An arginine on a helix, flanked by a tryptophan and other nonpolar loop residues, is the landmark of this site on an ANTAR domain-containing protein from Streptomyces. The binder was a nanobody. Every structure and binding verdict here came from prediction, not measurement.

Target sequence: MSPADREEHLIAALLELADPAGGREAAGPVERLAAYCRRLPGVQAGGVLLADGRKPRVVAAGRDDAAEGLERVQVELDEGPCRDACRTGVGLTDVPLCHPDARARWPHFTARALEKGYSAATALPVRYRDRRLGAVNLFHQHGALTRREVAVGQALADAVGIGLAYRQDLHGLRDRTGQLQTALISRVLIEQAKGVLAERLGRTPDEAFVLMRRYARAHQTKLTEVARRIITGPAESGPFARAGRG

Starting nanobody: QVQLVETGGGLVQAGGSLRLSCAASGRTSSPSAMAWFRQAPGTEREFVALILRDGSTNYADSVKGRFVISRDNDKNMAYLQMNSLKSEDTAIYYCGAEYFRPTEPSSREEAYSYWGQGTQVTVSS

Modelled complex:
């Protein structure tokens, strides 16, 4: 692939990955992130962890069973450079897996990665502002990734972070809008019932509302349910059927 | 086995100066990043300053212009020169280090794998 072709593919990837509407499944953009990162020069394998709240989970390990096993180790044992990058929001580059400090810090992860033939790992956070949304694992030989490849990998991870953050915000707004719509419908029901009850009892709407609240409290019933029964029930058999009482 | 030892803490009058030192041992290479954090009673540990192996530095807003971090890579030392000290600077000061190369500087305590025991700095009015 020529340098110009590679640049065009990268630009398209960044735009695709940042799009919060990119498919219905959250895993789609993340799987594409893993695929793009595995195409970086020097990368032998890679996968992505996502943090749902505070606990990372494996989302995309690609088609490489070795990378899936390494991601699973980090999740199951709560140890590894990718797990650490997700927690801190800061990546680690070209971690030499045979180094005694790496073996002491991540004993199970380093043992497994060395068995698979990797001598280094690079972990890049998936993030947006203060949000720590996950991390990308890149497995390679020590010294095989340049600063440029690491920067490209981080840009791809950041693009996914933008898309995921906006997707989460859109879901939150939709949920809030639904809650507000439900509250409005409930208010309309209560106002209608006040009018109906006021007419039935020869009282003001304010007096009717007081009676509705007392009834709801006394019977441990939602005010909206009391209102619905007043509107839909016949005058003789619903709440307050014995009109004229004080 | 990595060990960090802070020295240089003490009691000082407001407006005075102190110099903290952090000695890192247990490796032949110097840390990729060294940082100072501080903790006053009843508070969370707060970022003060960091320095990378290449000499790049970052400071918390509350100490900019008053504190200067430096390091000696050959001696595996970091230093924090604290000038114009205020009563708000009273805290236990901790040195942190990270030996693996970070992608960027970080003011988060989780970015540092090794910590010292801390040294008390007390600023009297």
């Amino acid at each position: 692939m020529s340098p110009a072709d590679r640049e065009e593919h990268l630009i398209a990837a960044l735009l695709e990955l940042a799009d919060p509407a990119g498919g219905r499944e959250a895993a789609g953009p993340v799987e594409r992130l893993a695929a793009y990162c595995r195409r970086l020069p020097g990368v032998q394998a890679g996968g992505v962890l996502l943090a749902d709240g505070r606990k990372p989970r494996v989302v995309a390990a690609g088609r490489d069973d070795a990378a899936e096993g390494l991601e699973r180790v980090q999740v199951e044992l709560d140890e590894g450079p990718c797990r650490d990058a997700c927690r801190t929001g800061v990546g680690l580059t070209d971690v030499p897996l045979c180094h005694p400090d790496a073996r002491a810090r991540w004993p199970h992860f380093t043992a497994r990665a060395l068995e698979k033939g990797y001598s280094a790992a690079t972990a890049l956070p998936v993030r947006y502002r203060d949000r720590r949304l996950g991390a990308v694992n890149l497995f390679h030989q020590h010294g095989a990734l340049t600063r440029r490849e690491v920067a490209v990998g981080q840009a791809l991870a950041d693009a996914v972070g933008i898309g995921l953050a906006y997707r989460q915000d859109l879901h939150g707004l939709r949920d809030r809008t639904g809650q507000l719509q439900t509250a409005l419908i409930s208010r309309v029901l209560i106002e209608q019932a006040k009018g109906v009850l006021a007419e039935r009892l020869g009282r003001t709407p304010d007096e009717a509302f007081v009676l509705m609240r007392r009834y709801a409290r006394a019977h441990q019933t939602k005010l909206t349910e009391v209102a619905r029964r007043i509107i839909t029930g016949p005058a003789e058999s619903g709440p307050f059927a014995r009109a004229g009482r004080g | 086995q990595v060990q960090l030892v802070e020295t240089g803490g003490g009691l000082v009058q407001a407006g005075g100066s102190l110099r903290l030192s952090c000695a890192a041992s247990g490796r032949t290479s110097s840390p990729s990043a060294m940082a100072w954090f501080r903790q006053a009673p009843g508070t969370e540990r707060e970022f003060v300053a960091l320095i990378l192996r290449d000499g790049s530095t970052n400071y918390a807003d509350s100490v900019k212009g008053r504190f200067v971090i430096s390091r000696d890579n050959d001696k595996n030392m970091a230093y924090l020169q604290m000038n114009s000290l205020k009563s708000e600077d009273t805290a236990i000061y901790y040195c942190g280090a990270e030996y693996f190369r970070p992608t960027e500087p970080s003011s988060r305590e989780e970015a540092y794998s090794y910590w010292g025991q801390g040294t008390q700095v007390t600023v009297s009015s």

Numbering runs sequentially along each chain, not by an antibody scheme. In the starting design, which served as the first lead, CDR3 made most of the contacts, including those with that arginine, target R105. CDR1 reached the nearby target D101.

## Design 1: F100→T + S113→I

With F100→T + S113→I, both in CDR3, predicted binding was far weaker. Binder F100 had sat in a pocket formed by target L92, V95, P96, D101, A102, R105 and W106, while binder S113 had hydrogen-bonded to target R105. The mutant could not be placed reliably. Threonine offers less nonpolar surface and isoleucine has no hydroxyl, so either change could have been responsible.

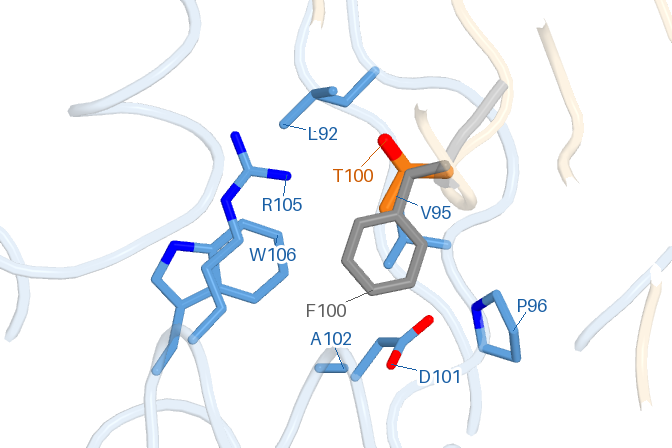
F100→T, with the old side chain gray, the new one orange, and target residues including L92, V95, R105 and W106 blue. Only one of the repeated predictions is pictured each time, with dashes for its possible hydrogen bonds; the text follows the consensus of the predictions, so the two can differ.

## Design 2: R101→N

The CDR3 mutation R101→N left predicted affinity about the same. Both residues made a backbone-to-backbone hydrogen bond with target T93, a contact that needs no particular side chain. The starting design remained the current lead.

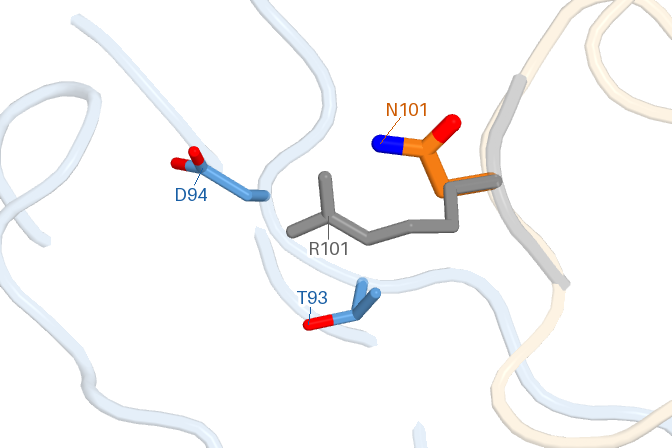
R101→N beside target T93 and D94.

## Design 3: R101→A + E110→A

The calculation was essentially indifferent to R101→A + E110→A, and neither was kept. Binder A101 preserved the backbone bond to target T93, again suggesting that the arginine side chain was dispensable. Further along CDR3, A110 rested against target T88, which the glutamate had only grazed.

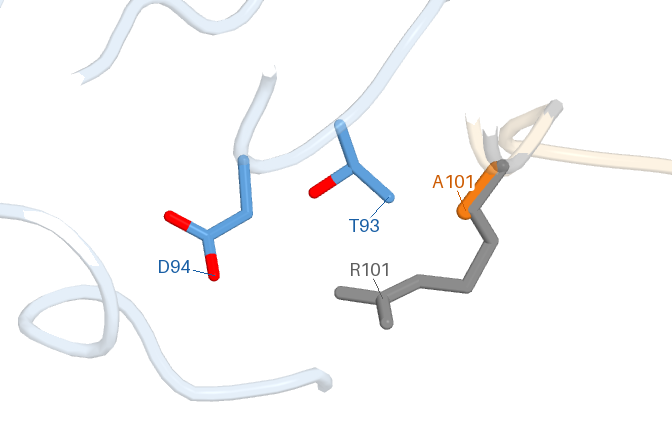
R101→A beside target T93 and D94.

## Design 4: F100→N + S113→G

F100→N + S113→G was strongly disfavored by the calculation. No dependable bound structure emerged. Asparagine would bring a polar amide to the largely nonpolar pocket, and glycine would remove the hydroxyl that bonded to target R105, but their effects could not be separated.

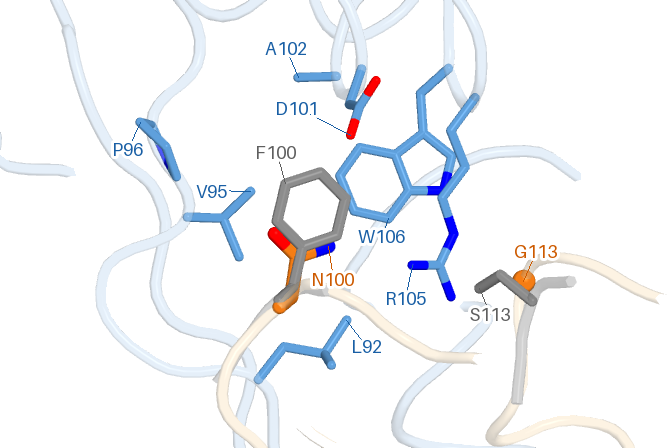
F100→N + S113→G, with target residues including L92, V95, R105 and W106.

## Design 5: F100→T + R101→F

By the model, F100→T + R101→F made the nanobody much less likely to bind. The fate of the pocket contacts and the backbone bond to target T93 was unclear, because the placement was uncertain. Binder position 101 had tolerated other residues, so suspicion fell on the threonine, although a bulky phenylalanine at 101 was never tested alone.

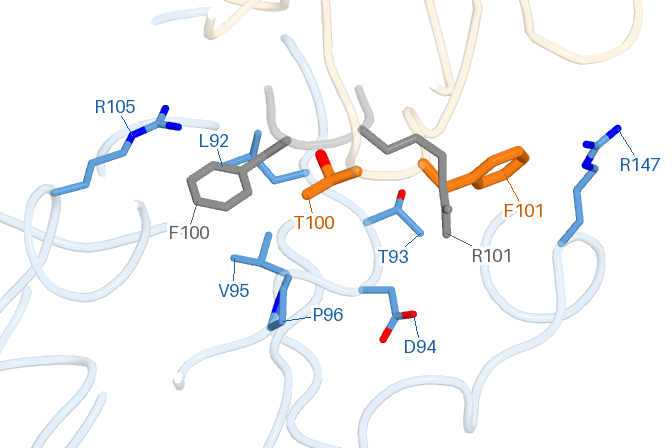
F100→T + R101→F, with target residues including L92, T93, V95 and R105.

## Design 6: F100→I + S106→F

Predicted affinity dropped sharply with F100→I + S106→F. Binder S106, in CDR3, had lain against target V90, and the mutant gave no trustworthy complex for comparison. Isoleucine is nonpolar, but its branch next to the backbone may have fitted the pocket poorly. Alternatively, the new ring may have crowded target V90.

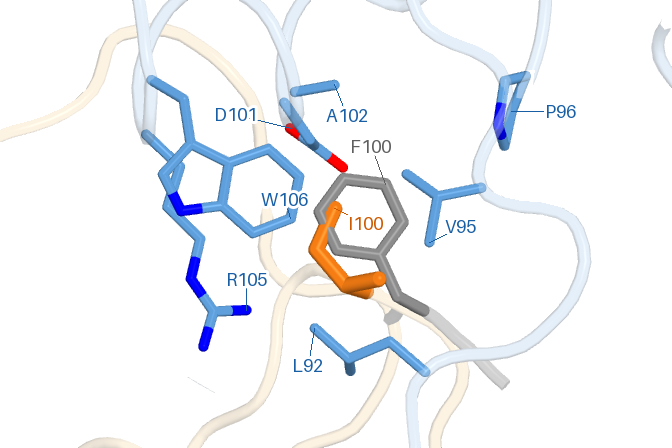
F100→I among target residues including L92, V95, P96 and W106.

## Design 7: F100→V

On its own, F100→V made predicted binding far weaker. The model no longer settled on a binding position, showing that a change at this one residue was enough to undo the predicted interface. Valine, short and branched at its beta carbon, probably could not reach far enough toward target L92, V95 and W106.

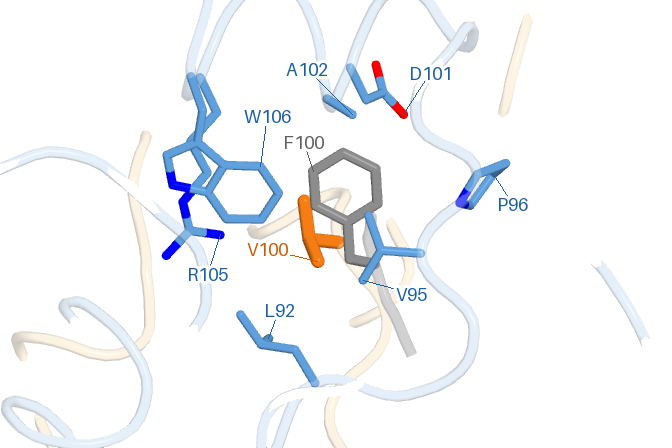
F100→V among target residues including L92, V95, R105 and W106.

## Design 8: E104→Q

E104→Q, in CDR3, was about as likely to bind as the current lead, by the model, and was not adopted. The salt bridge to R127, on a target strand, dwindled to a marginal contact. Binder F100 also lost contact with target R105, and binder T103 lost its side-chain hydrogen bond to the backbone of target G91. These interactions appeared to be expendable here.

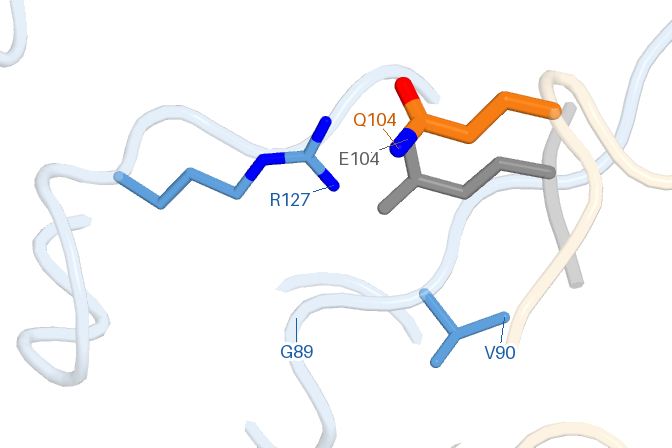
E104→Q near target G89, V90 and R127.

## Design 9: F100→Y + S106→Q

The calculation heavily disfavored F100→Y + S106→Q. It produced no credible arrangement of the two proteins. Tyrosine retains the ring but adds a hydroxyl that may be costly to bury in the pocket. Glutamine could also have disturbed the contact that serine had made with target V90.

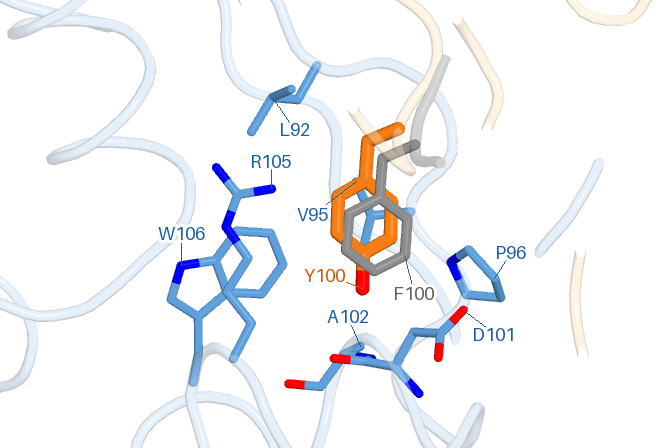
F100→Y among target residues including L92, V95, A102 and W106.

## Design 10: R27→K

Predicted binding held steady after R27→K in CDR1. Lysine kept the salt bridge to target D101 while giving up arginine's close packing against it, suggesting that charge mattered more than shape. The current lead retained arginine.

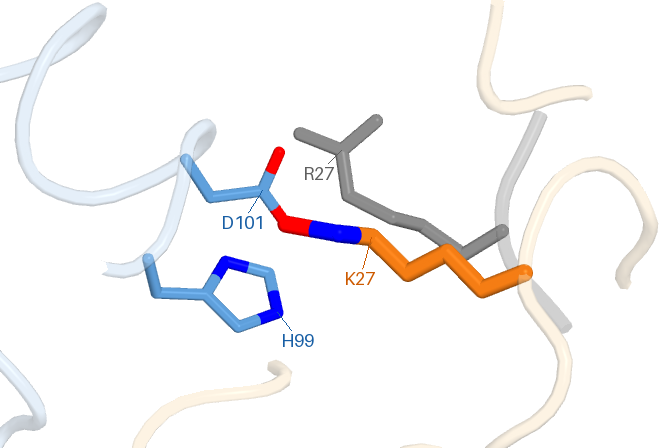
R27→K near target H99 and D101.

## Design 11: F100→Y + R108→G

F100→Y + R108→G gave much lower predicted affinity. Binder R108, in CDR3, had pressed against the similarly charged target R132. Glycine would remove that repulsion, yet the mutant could not be docked with any certainty. Tyrosine, shared with design 9, was the likelier cause, though glycine might also have loosened the loop.

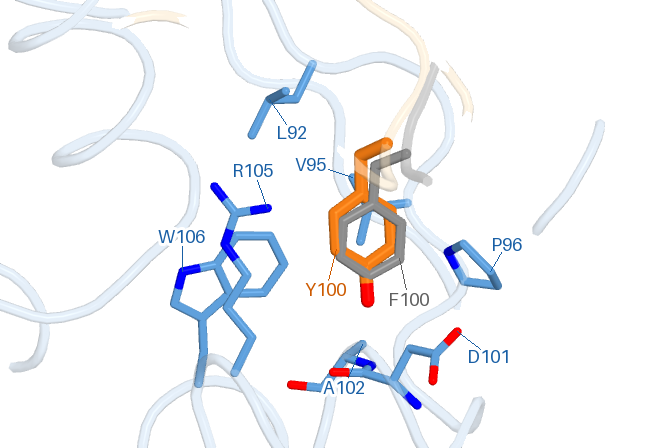
F100→Y with target residues including V95, D101, R105 and W106.

## Design 12: E104→P

With E104→P, the nanobody was less likely to bind, by the model. The salt bridge to target R127 disappeared, and binder T103 traded its side-chain hydrogen bond to target G91 for one to target T93. Glutamine had lost the same bonds without penalty, so proline's rigid backbone or missing amide hydrogen was the more plausible cause. The starting design was still the current lead.

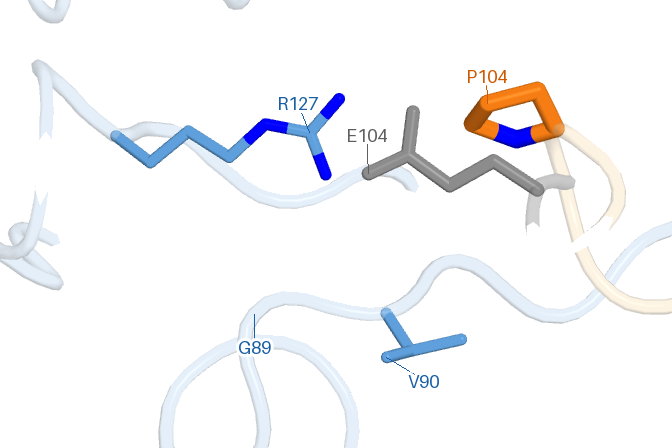
E104→P near target G89, V90 and R127.

## Design 13: S113→Y

S113→Y strengthened predicted binding and became part of the current lead. Where serine had hydrogen-bonded to target R105, tyrosine lay against it, and a broad ring probably suited arginine's flat, charged end and long stem. Elsewhere, binder E98 gained contact with target L92, and binder R101 added a hydrogen bond from its backbone to target T93.

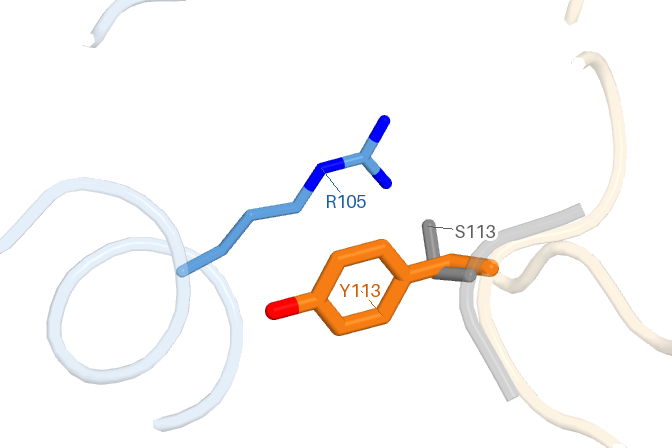
S113→Y beside target R105.

## Design 14: F100→L + A111→V

Added to the current lead, F100→L + A111→V raised predicted affinity, and both mutations were carried forward. Leucine kept contact with target L92, V95, D101, R105 and W106, leaving P96 and A102 but reaching H99. In CDR3, V111 met target V90, whereas alanine had made no lasting contact. Binder R27 gained contact with target P100 and binder T103 with target L92, while design 13's extra contacts at binder E98 and R101 vanished.

Like phenylalanine, leucine is wholly nonpolar and unbranched at the beta carbon, which may explain why it fitted. The gain could nevertheless have come from either mutation, and leucine was only tested with binder Y113 present.

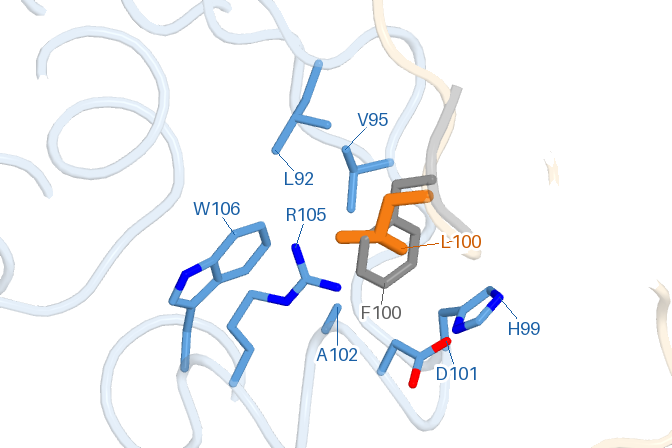
F100→L among target residues including L92, V95, H99 and W106.

## Design 15: R27→E + E98→D

R27→E + E98→D was far less likely to bind than the current lead, by the model. Binder E27 lost the salt bridge to target D101 and merely brushed target H99 and P100. In CDR3, D98 kept the salt bridge to target R105 but sat close to the negative target D101, and binder L100 lost contact with target H99. Replacing attraction with repulsion around that aspartate probably did the damage, and both mutations may have contributed.

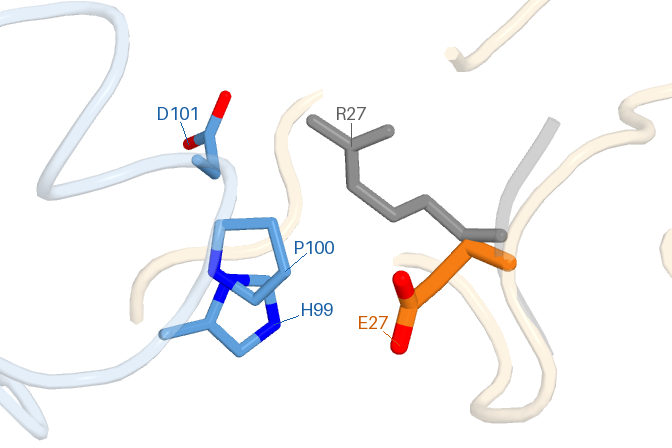
R27→E near target H99, P100 and D101.

## Design 16: S32→Y + P102→L

The calculation favored S32→Y + P102→L, and both joined the current lead. In CDR3, P102 had only skimmed the target loop from V90 to T93, whereas leucine settled against V90. Binder V111 gained contact with target T88, and binder T103 lost contact with target L92. Neither residue at CDR1 position 32 touched the target consistently. Better nonpolar cover of target V90 was the simplest explanation, though an indirect effect of the tyrosine remained possible.

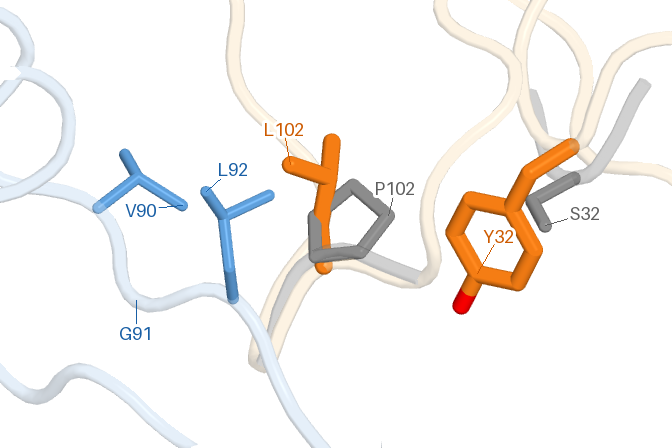
S32→Y + P102→L, with target V90, G91 and L92.

## Design 17: E98→S + T103→N

Predicted binding weakened with E98→S + T103→N, so the current lead stood. Serine gave up the salt bridge to target R105, while also removing a negative charge near target D101. In CDR3, N103 kept the backbone pairing with target G91 but moved its side-chain hydrogen bonding to target T93, and binder R101 lost its backbone bond and packing there. New contacts from binder R108 to target T88 and binder Y113 to target A104 apparently did not compensate. Either the lost salt bridge or the disturbed pairing could explain the decline.

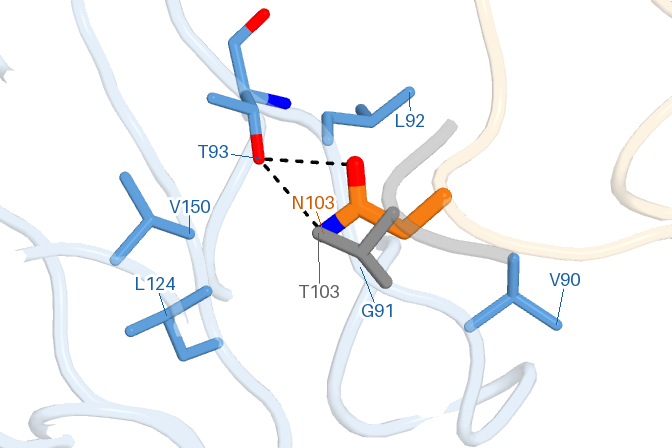
T103→N with target residues including V90, G91, L92 and T93.

## The resulting nanobody

Design 16 was the best overall, with far stronger predicted binding than the start and a confidently modelled interface. It carried S32→Y + F100→L + P102→L + A111→V + S113→Y.

Final sequence: QVQLVETGGGLVQAGGSLRLSCAASGRTSSPYAMAWFRQAPGTEREFVALILRDGSTNYADSVKGRFVISRDNDKNMAYLQMNSLKSEDTAIYYCGAEYLRLTEPSSREEVYYYWGQGTQVTVSS

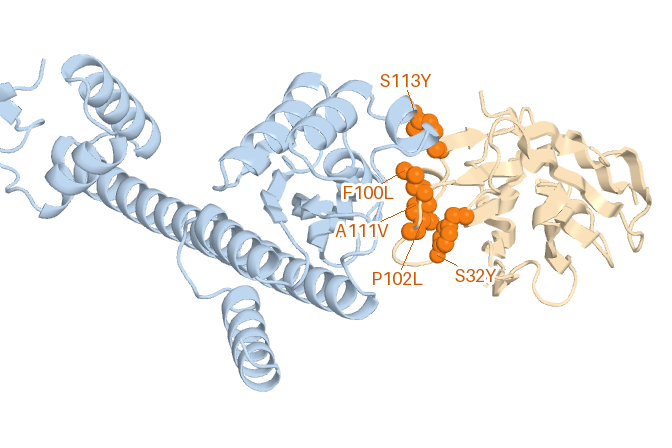
The whole final complex, with the target pale blue, the binder pale orange, and side chains that differ from the start as orange spheres.

## What the target wants

The predictions favor leucine or phenylalanine at binder position 100, reaching toward target L92, V95 and W106. They favor tyrosine at binder 113 against target R105, and nonpolar cover for target V90 from binder L102 and V111, although each of those last two arrived with another mutation.

The favored designs also keep a positive residue at binder 27 facing target D101, a glutamate at binder 98 facing target R105, and backbone bonds from binder 101 and 103 to target T93 and G91. The side chain at binder 101 and the charge at binder 104 appear to allow some freedom.

By the model, the clearest things to avoid in the binder are valine at 100 and proline at 104. Paired mutations also argue, less directly, against threonine, isoleucine, asparagine or tyrosine at 100, against reversing the charge at 27, and against changes that sacrifice the salt bridge to target R105 or the backbone pairing with target T93.